Side-chain substitutions in a minibinder against HypA

The target was the hydrogenase maturation factor HypA from Prosthecochloris.

Target sequence: MHELSIARSIIGAVHEEASRQGATSVLELELVVGPLSGVEIPSLEFGLQVLSRGSVLEHAALHITSPKAEGRCLDCATCFGLEFHYAECPSCGSFRTEVLSGRELKISSIVIE

Starting binder sequence: QARRRLNLDYRNIGLKVLFEVYPELAARVFERRPDLREEFDRFMSDYEIESWREAFRALREDEEARRRFEDLSDRILEEAERIRREQ

Folding the sequences together gives this model.
Amino acid sequence: MHELSIARSIIGAVHEEASRQGATSVLELELVVGPLSGVEIPSLEFGLQVLSRGSVLEHAALHITSPKAEGRCLDCATCFGLEFHYAECPSCGSFRTEVLSGRELKISSIVIE
Amino acid sequence: QARRRLNLDYRNIGLKVLFEVYPELAARVFERRPDLREEFDRFMSDYEIESWREAFRALREDEEARRRFEDLSDRILEEAERIRREQ
């Protein structure tokens, strides 16, 4: 459901940039979508496929990279892998942790002509 | 026409999604964090951006504006995630 709306938002942003550049088509779209973004990548891929028809992205090759989710303890500075948005530090038991990576939802690049 | 790669490495997609897909959550972020609302409004005013959708244009050629906007966006999105998890 919301992946379709997210796909529409991505297509809109790419269209605006391609228009600003005077591009006739987009050949490649590179996205970064982390495991903690709340976005299901297969659903997003499907939404982009459906909504790209008739758009500047119709023939674009889609590339999605998903970085590892990592966190850091604010009390002892231990870095660790995250499975969830909240995590207990495995070293000291603190819940004062921050997310270093894994929340990404961004357009990394496009290739235009 | 020549092929060109454009590196667009900016985080406003997350903020665009928040405002467009989750408007009630966006409202709750600013209700809970009026300091973030004030910073957002001041950023828009400082760079004469009338619509956050137009922020891409202002940010492309001003690296300091881009850095400031990305930092602000990260903090807004972090608060949004915090509120989402509480529900």
């Amino acid at each position: 459901m919301h992946e379709l709306s997210i796909a529409r938002s991505i297509i809109g942003a790419v269209h605006e940039e391609a228009s600003r550049q005077g591009a006739t088509s987009v050949l490649e779209l590179e996205l970064v979508v982390g495991p903690l973004s709340g976005v299901e990548i297969p659903s997003l891929e499907f939404g982009l496929q459906v909504l790209s028809r008739g758009s500047v992205l119709e023939h674009a090759a889609l590339h999605i990279t998903s970085p590892k989710a990592e966190g850091r303890c604010l009390d002892c500075a231990t870095c660790f892998g995250l499975e969830f948005h909240y995590a207990e530090c495995p070293s000291c038991g603190s819940f004062r942790t921050e997310v270093l990576s894994g929340r990404e939802l961004k357009i990394s690049s496009i290739v235009i002509e | 026409q020549a092929r060109r790669r454009l590196n667009l490495d900016y985080r406003n997609i997350g903020l665009k999604v928040l405002f467009e897909v989750y408007p009630e959550l966006a409202a709750r972020v600013f209700e809970r964090r009026p300091d973030l609302r004030e910073e957002f409004d001041r950023f828009m005013s400082d760079y004469e951006i009338e619509s956050w959708r137009e922020a891409f244009r202002a940010l492309r050629e001003d690296e300091e504006a881009r850095r400031r906007f990305e930092d602000l966006s990260d903090r807004i999105l972090e608060e949004a995630e915090r509120i989402r998890r509480e529900q």

All structures and binding outcomes described here were computed, and none was measured.

The first round changed arginine 3 to serine and arginine 85 to glutamate, and predicted binding was weaker than in the parent, the best design so far. Arg3 had rested against the target's Leu27, and Arg85 against its His85 and Tyr86, near the like charge of its Arg103. The variant could not be placed reliably, so neither substitution could be singled out.

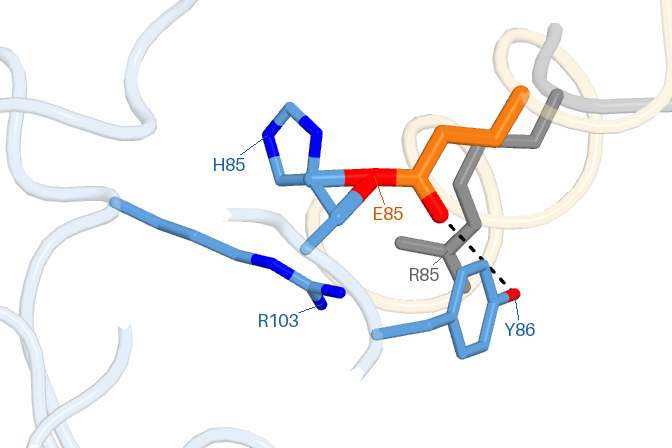
Arginine 85 to glutamate beside target His85, Tyr86 and Arg103, with the old side chain gray, the new one orange and target residues blue. These views use one predicted model apiece and draw its polar contacts as dashes; the discussion ignores those that don't recur across predictions.

Changing glutamate 81 to glutamine would probably leave binding untouched. The glutamate had touched the target's His85 and hydrogen-bonded to it, whereas the amide only grazed target Leu36 and Arg103. That hydrogen bond apparently mattered little, and the parent was kept.

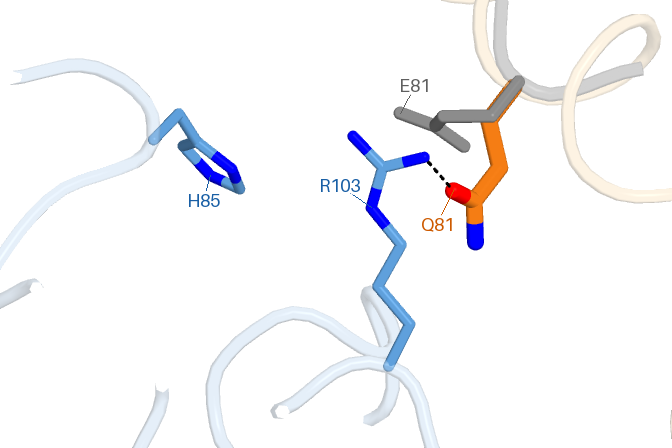
Glutamate 81 to glutamine, with target His85 and Arg103.

Weaker binding was computed for glutamate 20 to tyrosine together with glutamate 78 to glutamine. Glu20 had hydrogen-bonded to the target's Ser9, while Glu78 had scarcely reached its Arg103. Losing the hydrogen bond may have contributed, but the model gave no dependable arrangement to inspect.

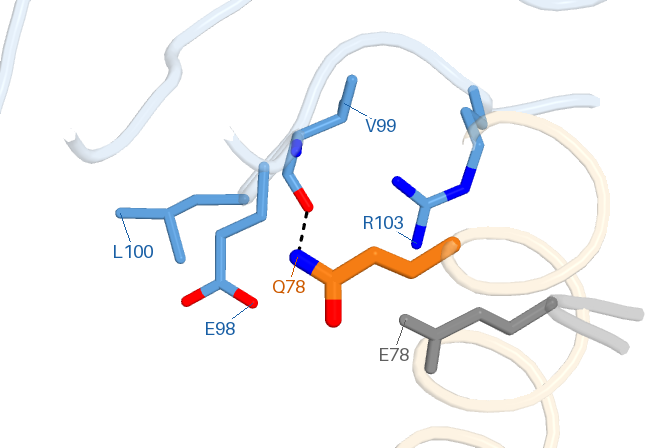
Glutamate 78 to glutamine, with target Glu98, Val99, Leu100 and Arg103.

The variant with glycine 14 to alanine and valine 17 to isoleucine was predicted to bind more strongly, and became the parent. Gly14, in the binder's first helix, had only brushed the target's Leu105. Alanine lay against that leucine and made a backbone hydrogen bond to it, while Ile17 kept the valine's contacts with target Ile6 and Leu105. The binder's Arg11 also gained a backbone bond to target Ile107. Alanine favors helices and both substitutions added nonpolar surface, which plausibly suited this hydrophobic patch, though their shares could not be separated.

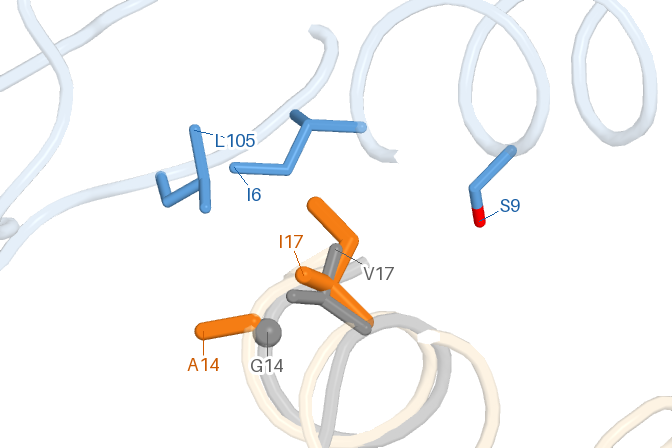
Glycine 14 to alanine and valine 17 to isoleucine, with target Ile6, Ser9 and Leu105.

Changing arginine 4 to leucine made the predicted hold much looser, with no trustworthy complex. From the binder's strand, Arg4 had hydrogen-bonded to the target's Gln21, leaned on its Ile112 and paired with that residue's backbone. Leucine has no side-chain donor, which suggested that the position needed a long side chain with a polar tip.

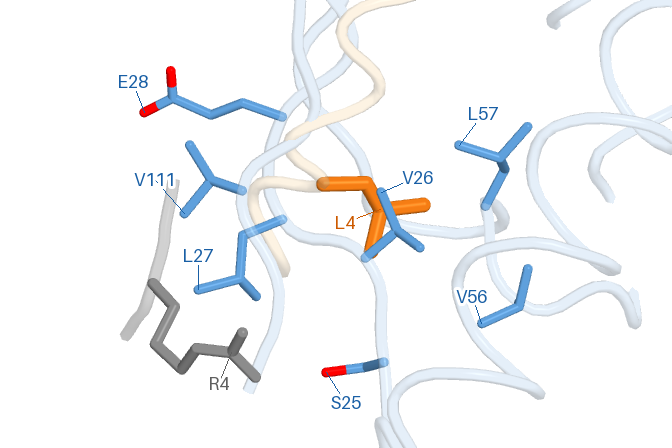
Arginine 4 to leucine, overlaid on the parent's pose, with target residues including Leu27, Glu28 and Val111.

The predictions placed arginine 5 to asparagine, combined with tyrosine 10 to histidine, far below the parent. Arg5 had formed a salt bridge with the target's Glu28 and a hydrogen bond with its Ser109, while lying across its Val111. Tyr10 had only skimmed target Glu17. No credible complex emerged, and the short, uncharged asparagine was the likelier cause, although it was not tested alone.

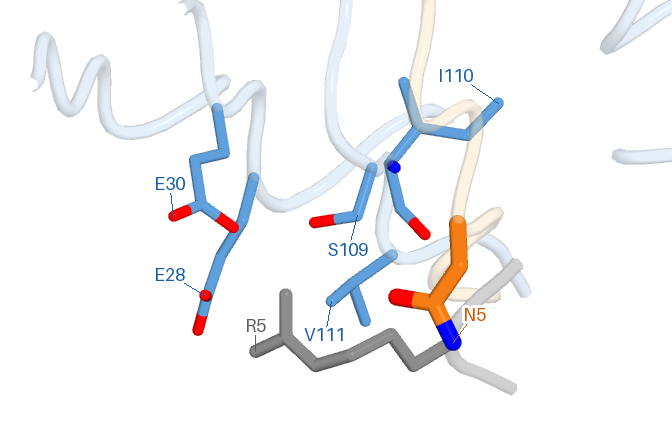
Arginine 5 to asparagine, overlaid on the parent's pose, with target Glu28, Glu30, Ser109, Ile110 and Val111.

Arginine 4 to lysine with isoleucine 17 to alanine was predicted to be about equivalent to the parent, which was retained. Lysine preserved the hydrogen bond to target Gln21 and the backbone pairing with target Ile112, consistent with the need for a polar tip. Ala17 traded the target's Ile6 and Leu105 for its Ser5, and the binder's Asp9 gained a salt bridge to target Lys106. A large side chain at position 17 thus seemed dispensable, unless gains masked its loss.

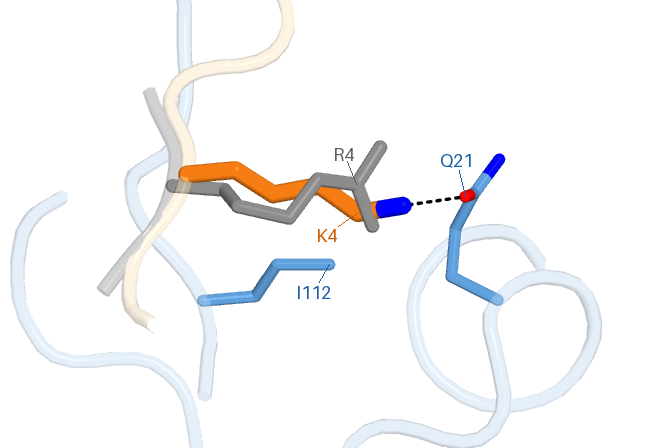
Arginine 4 to lysine, with target Gln21 and Ile112.

Changing tyrosine 10 to glutamine and aspartate 74 to histidine would probably compromise binding. The original residues had lightly touched target Glu17 and Arg103, respectively, and neither replacement made a lasting contact. The binder's Arg85 moved near the like-charged target Arg103, but such small changes did not clearly explain the result.

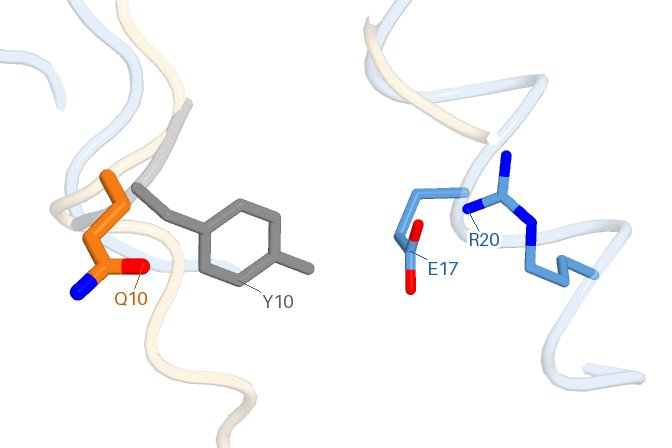
Tyrosine 10 to glutamine, with target Glu17 and Arg20.

Much weaker binding was computed for arginine 5 to leucine with lysine 16 to histidine, and the binder's position was left uncertain. Lys16 had been in only marginal contact with target Ser9 and Ala13. Leucine could supply neither of Arg5's polar bonds, to target Glu28 and Ser109. Two different pairs lacking this arginine had now fared badly, strengthening the inference that its charge and reach mattered.

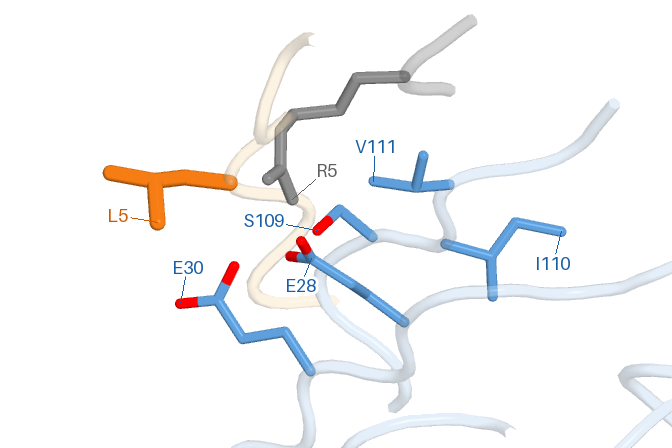
Arginine 5 to leucine, overlaid on the parent's pose, with target Glu28, Glu30, Ser109, Ile110 and Val111.

The valine 21 to leucine variant had weaker predicted binding than the parent. Valine had nestled against Ser5 and Ile6 of the target's first helix, and leucine kept only Ser5. The compact, beta-branched shape apparently fitted better than a longer side chain.

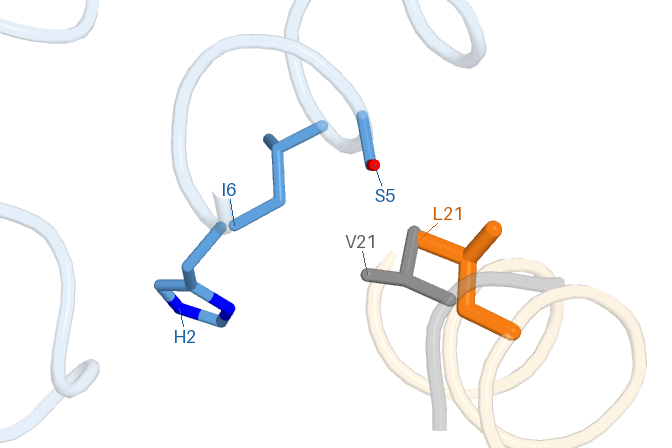
Valine 21 to leucine, with target His2, Ser5 and Ile6.

Changing arginine 3 to valine and isoleucine 13 to valine greatly loosened the predicted hold. Arg3 had lain on the target's Leu27, and Ile13 among its Ile10, Leu105 and Ile107, with a backbone bond to that leucine. Both side chains were shortened, and without a reliable complex the loss could not be apportioned.

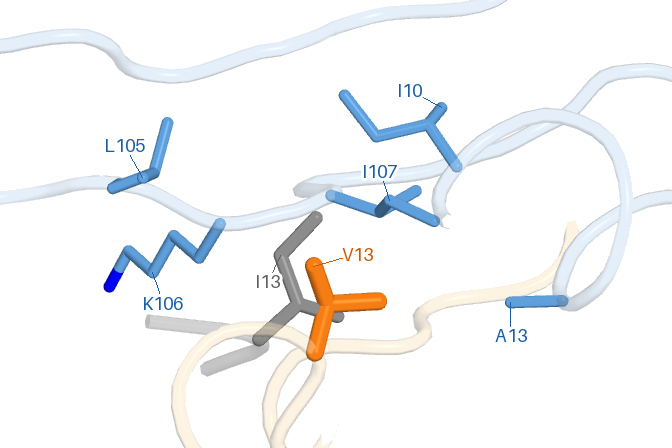
Isoleucine 13 to valine, with target Ile10, Ala13, Leu105, Lys106 and Ile107.

The predictions put alanine 14 to glutamate below the parent. Glutamate still touched target Leu105 but lost the backbone hydrogen bond to it, and the binder's Asp9 and Arg11 lost theirs to target Ser108 and Ile107. New salt bridges from the binder's Arg3 and Arg5 did not compensate. A larger, charged residue probably disturbed the close approach of the two backbones.

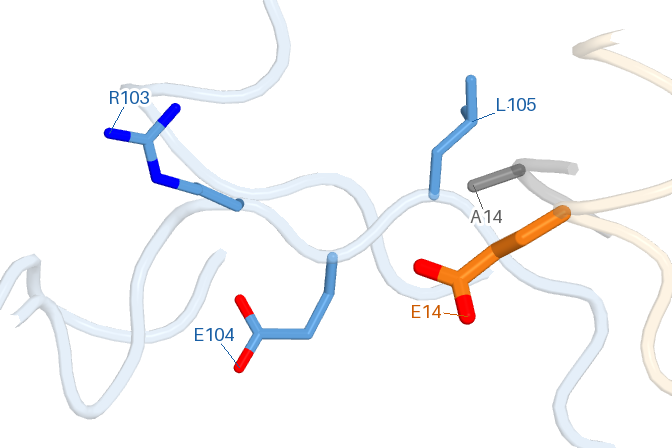
Alanine 14 to glutamate, with target Arg103, Glu104 and Leu105.

Arginine 11 to methionine was predicted to bind far more strongly, and was carried forward. This loop arginine had made a salt bridge with target Glu17 and a hydrogen bond to the backbone of target Ala13, but had also sat near the positive target Arg20. Methionine kept the backbone bond to target Ile107 and settled against its side chain. The binder's Asn12 and Lys16 gained contacts with target Lys106 and Ser9, respectively, while its Asp9 lost its bonds to target Ser108. Nonpolar packing and relief from repulsion seemingly outweighed the lost polar bonds.

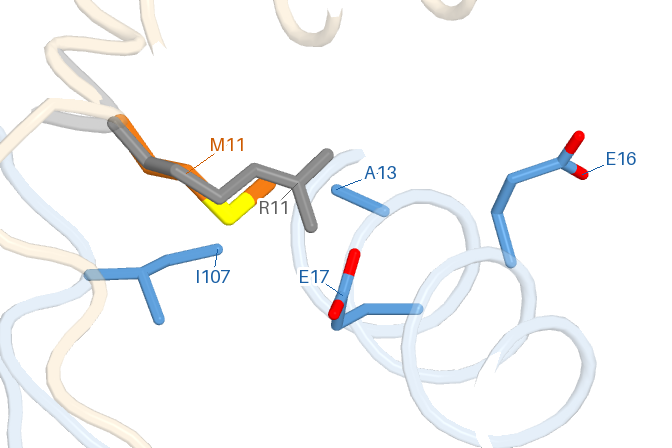
Arginine 11 to methionine, with target Ala13, Glu16, Glu17 and Ile107.

Changing isoleucine 13 to valine on its own would probably leave binding about the same, and the parent stood. Valine no longer reached target Ile10 but kept target Leu105 and Ile107, backbone bond included. This tolerance pointed to Arg3 as the costlier loss in the earlier pair, although the parent had since changed.

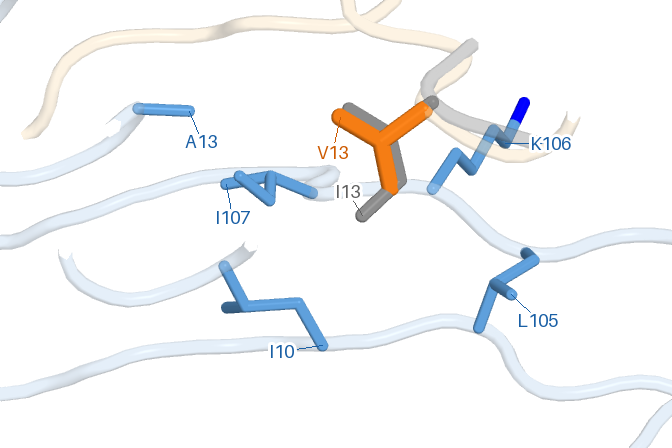
Isoleucine 13 to valine, with target Ile10, Ala13, Leu105, Lys106 and Ile107.

Far weaker binding was computed for arginine 3 to methionine with methionine 11 to valine. Met3 retained the target's Leu27 but gave up its Val111 and the salt bridge with its Glu28. Val11 made only glancing contact with target Lys106 and Ile107, losing the methionine's packing and backbone bond. Either could have been responsible, but hydrophobicity without reach seemed insufficient at position 11.

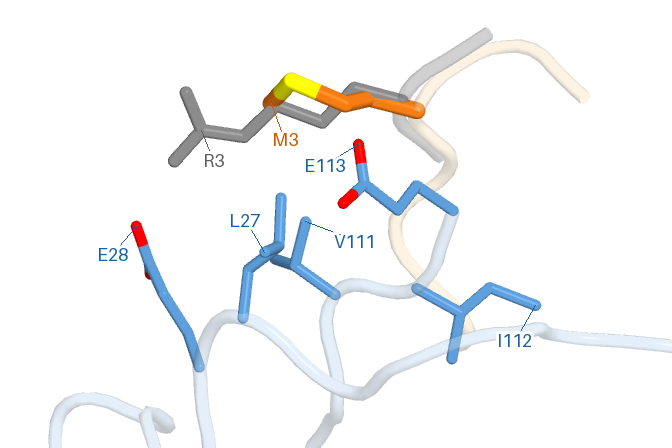
Arginine 3 to methionine, with target Leu27, Glu28, Val111, Ile112 and Glu113.

The variant carrying alanine 14 to serine and glutamate 20 to tyrosine was predicted to bind much more weakly than the parent. Serine bonded to the backbone of target Leu105 through its hydroxyl, replacing the backbone-to-backbone bond. Tyrosine lost the hydrogen bond to target Ser9 and found no stable partner, and the binder's Met11 came away from target Ile107. Tyr20 had now appeared in two unfavorable pairs, though never alone.

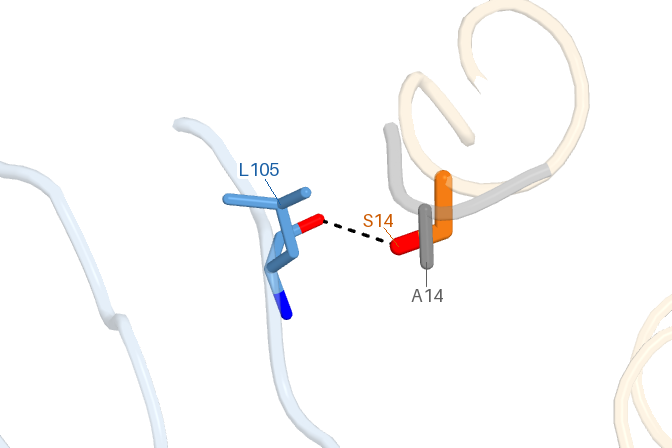
Alanine 14 to serine, with target Leu105.

Changing aspartate 9 to proline made the predicted hold neither tighter nor looser, and was not adopted. In this parent the loop aspartate only brushed target Lys106, Ile107 and Ser108, so there was probably little to lose. Proline made no persistent contact, and the binder's Tyr10 gained a hydrogen bond to target Glu17 while its Leu8 slipped off target Ile107.

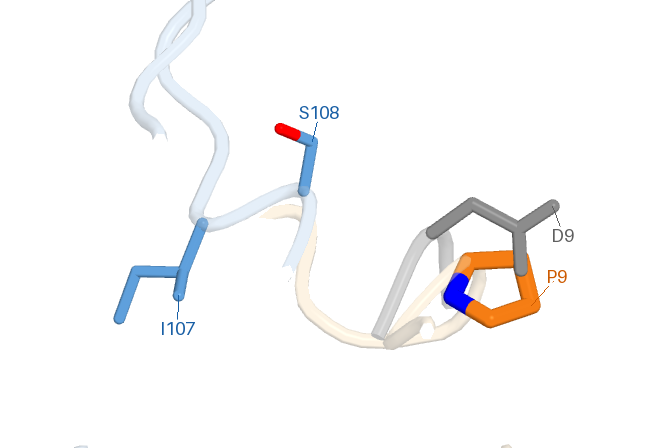
Aspartate 9 to proline, with target Ile107 and Ser108.

The predictions placed glutamate 81 to valine level with the parent, which was again kept. Valine touched target His85, as glutamate had, and also target Tyr86. With acid, amide and hydrocarbon all tolerated, this position appeared to contribute little.

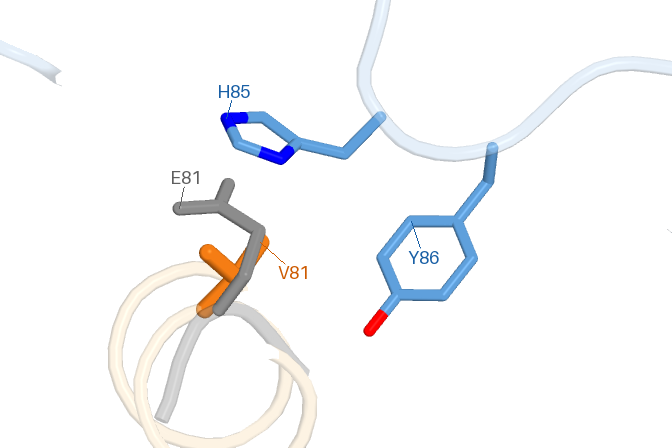
Glutamate 81 to valine, with target His85 and Tyr86.

The best design overall carried glycine 14 to alanine, valine 17 to isoleucine and arginine 11 to methionine. Its complex was modelled confidently, and its predicted binding was far stronger than that of the starting design.

Final binder sequence: QARRRLNLDYMNIALKILFEVYPELAARVFERRPDLREEFDRFMSDYEIESWREAFRALREDEEARRRFEDLSDRILEEAERIRREQ

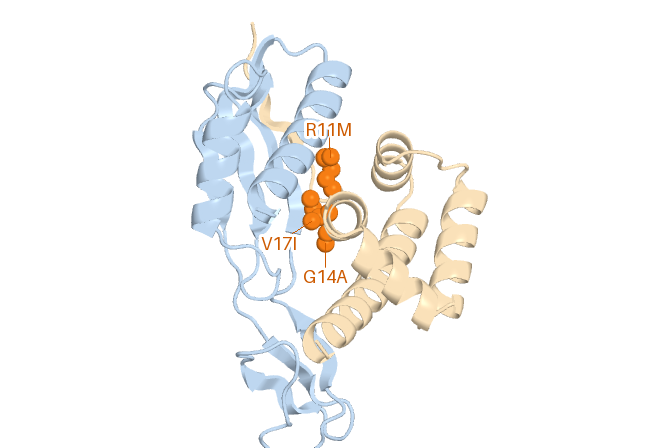
The whole final complex, with the target pale blue, the binder pale orange and the substituted side chains as orange spheres.

On this target, the predictions favored a binder that followed the HypA backbone from Leu105 to Ile112, bonding to it through binder positions 4, 6, 8, 11, 13 and 14, and covered the adjoining nonpolar surface. The binder's Leu6 and Leu8 supplied part of that cover but were never varied. Position 11 did best with a long, uncharged methionine against target Ile107, position 13 accepted isoleucine or valine, and positions 14 and 21 favored compact alanine and valine. Position 4 appeared to need arginine or lysine facing target Gln21. Evidence from paired substitutions also supported arginines at 3 and 5 near target Glu28, and glutamate at 20 beside target Ser9. Positions 9 and 81 were permissive, as 17 seemed to be. The predictions argued against removing the charges at positions 3 to 5, placing an arginine at 11 near target Arg20, or putting bulkier side chains at 14 and 21.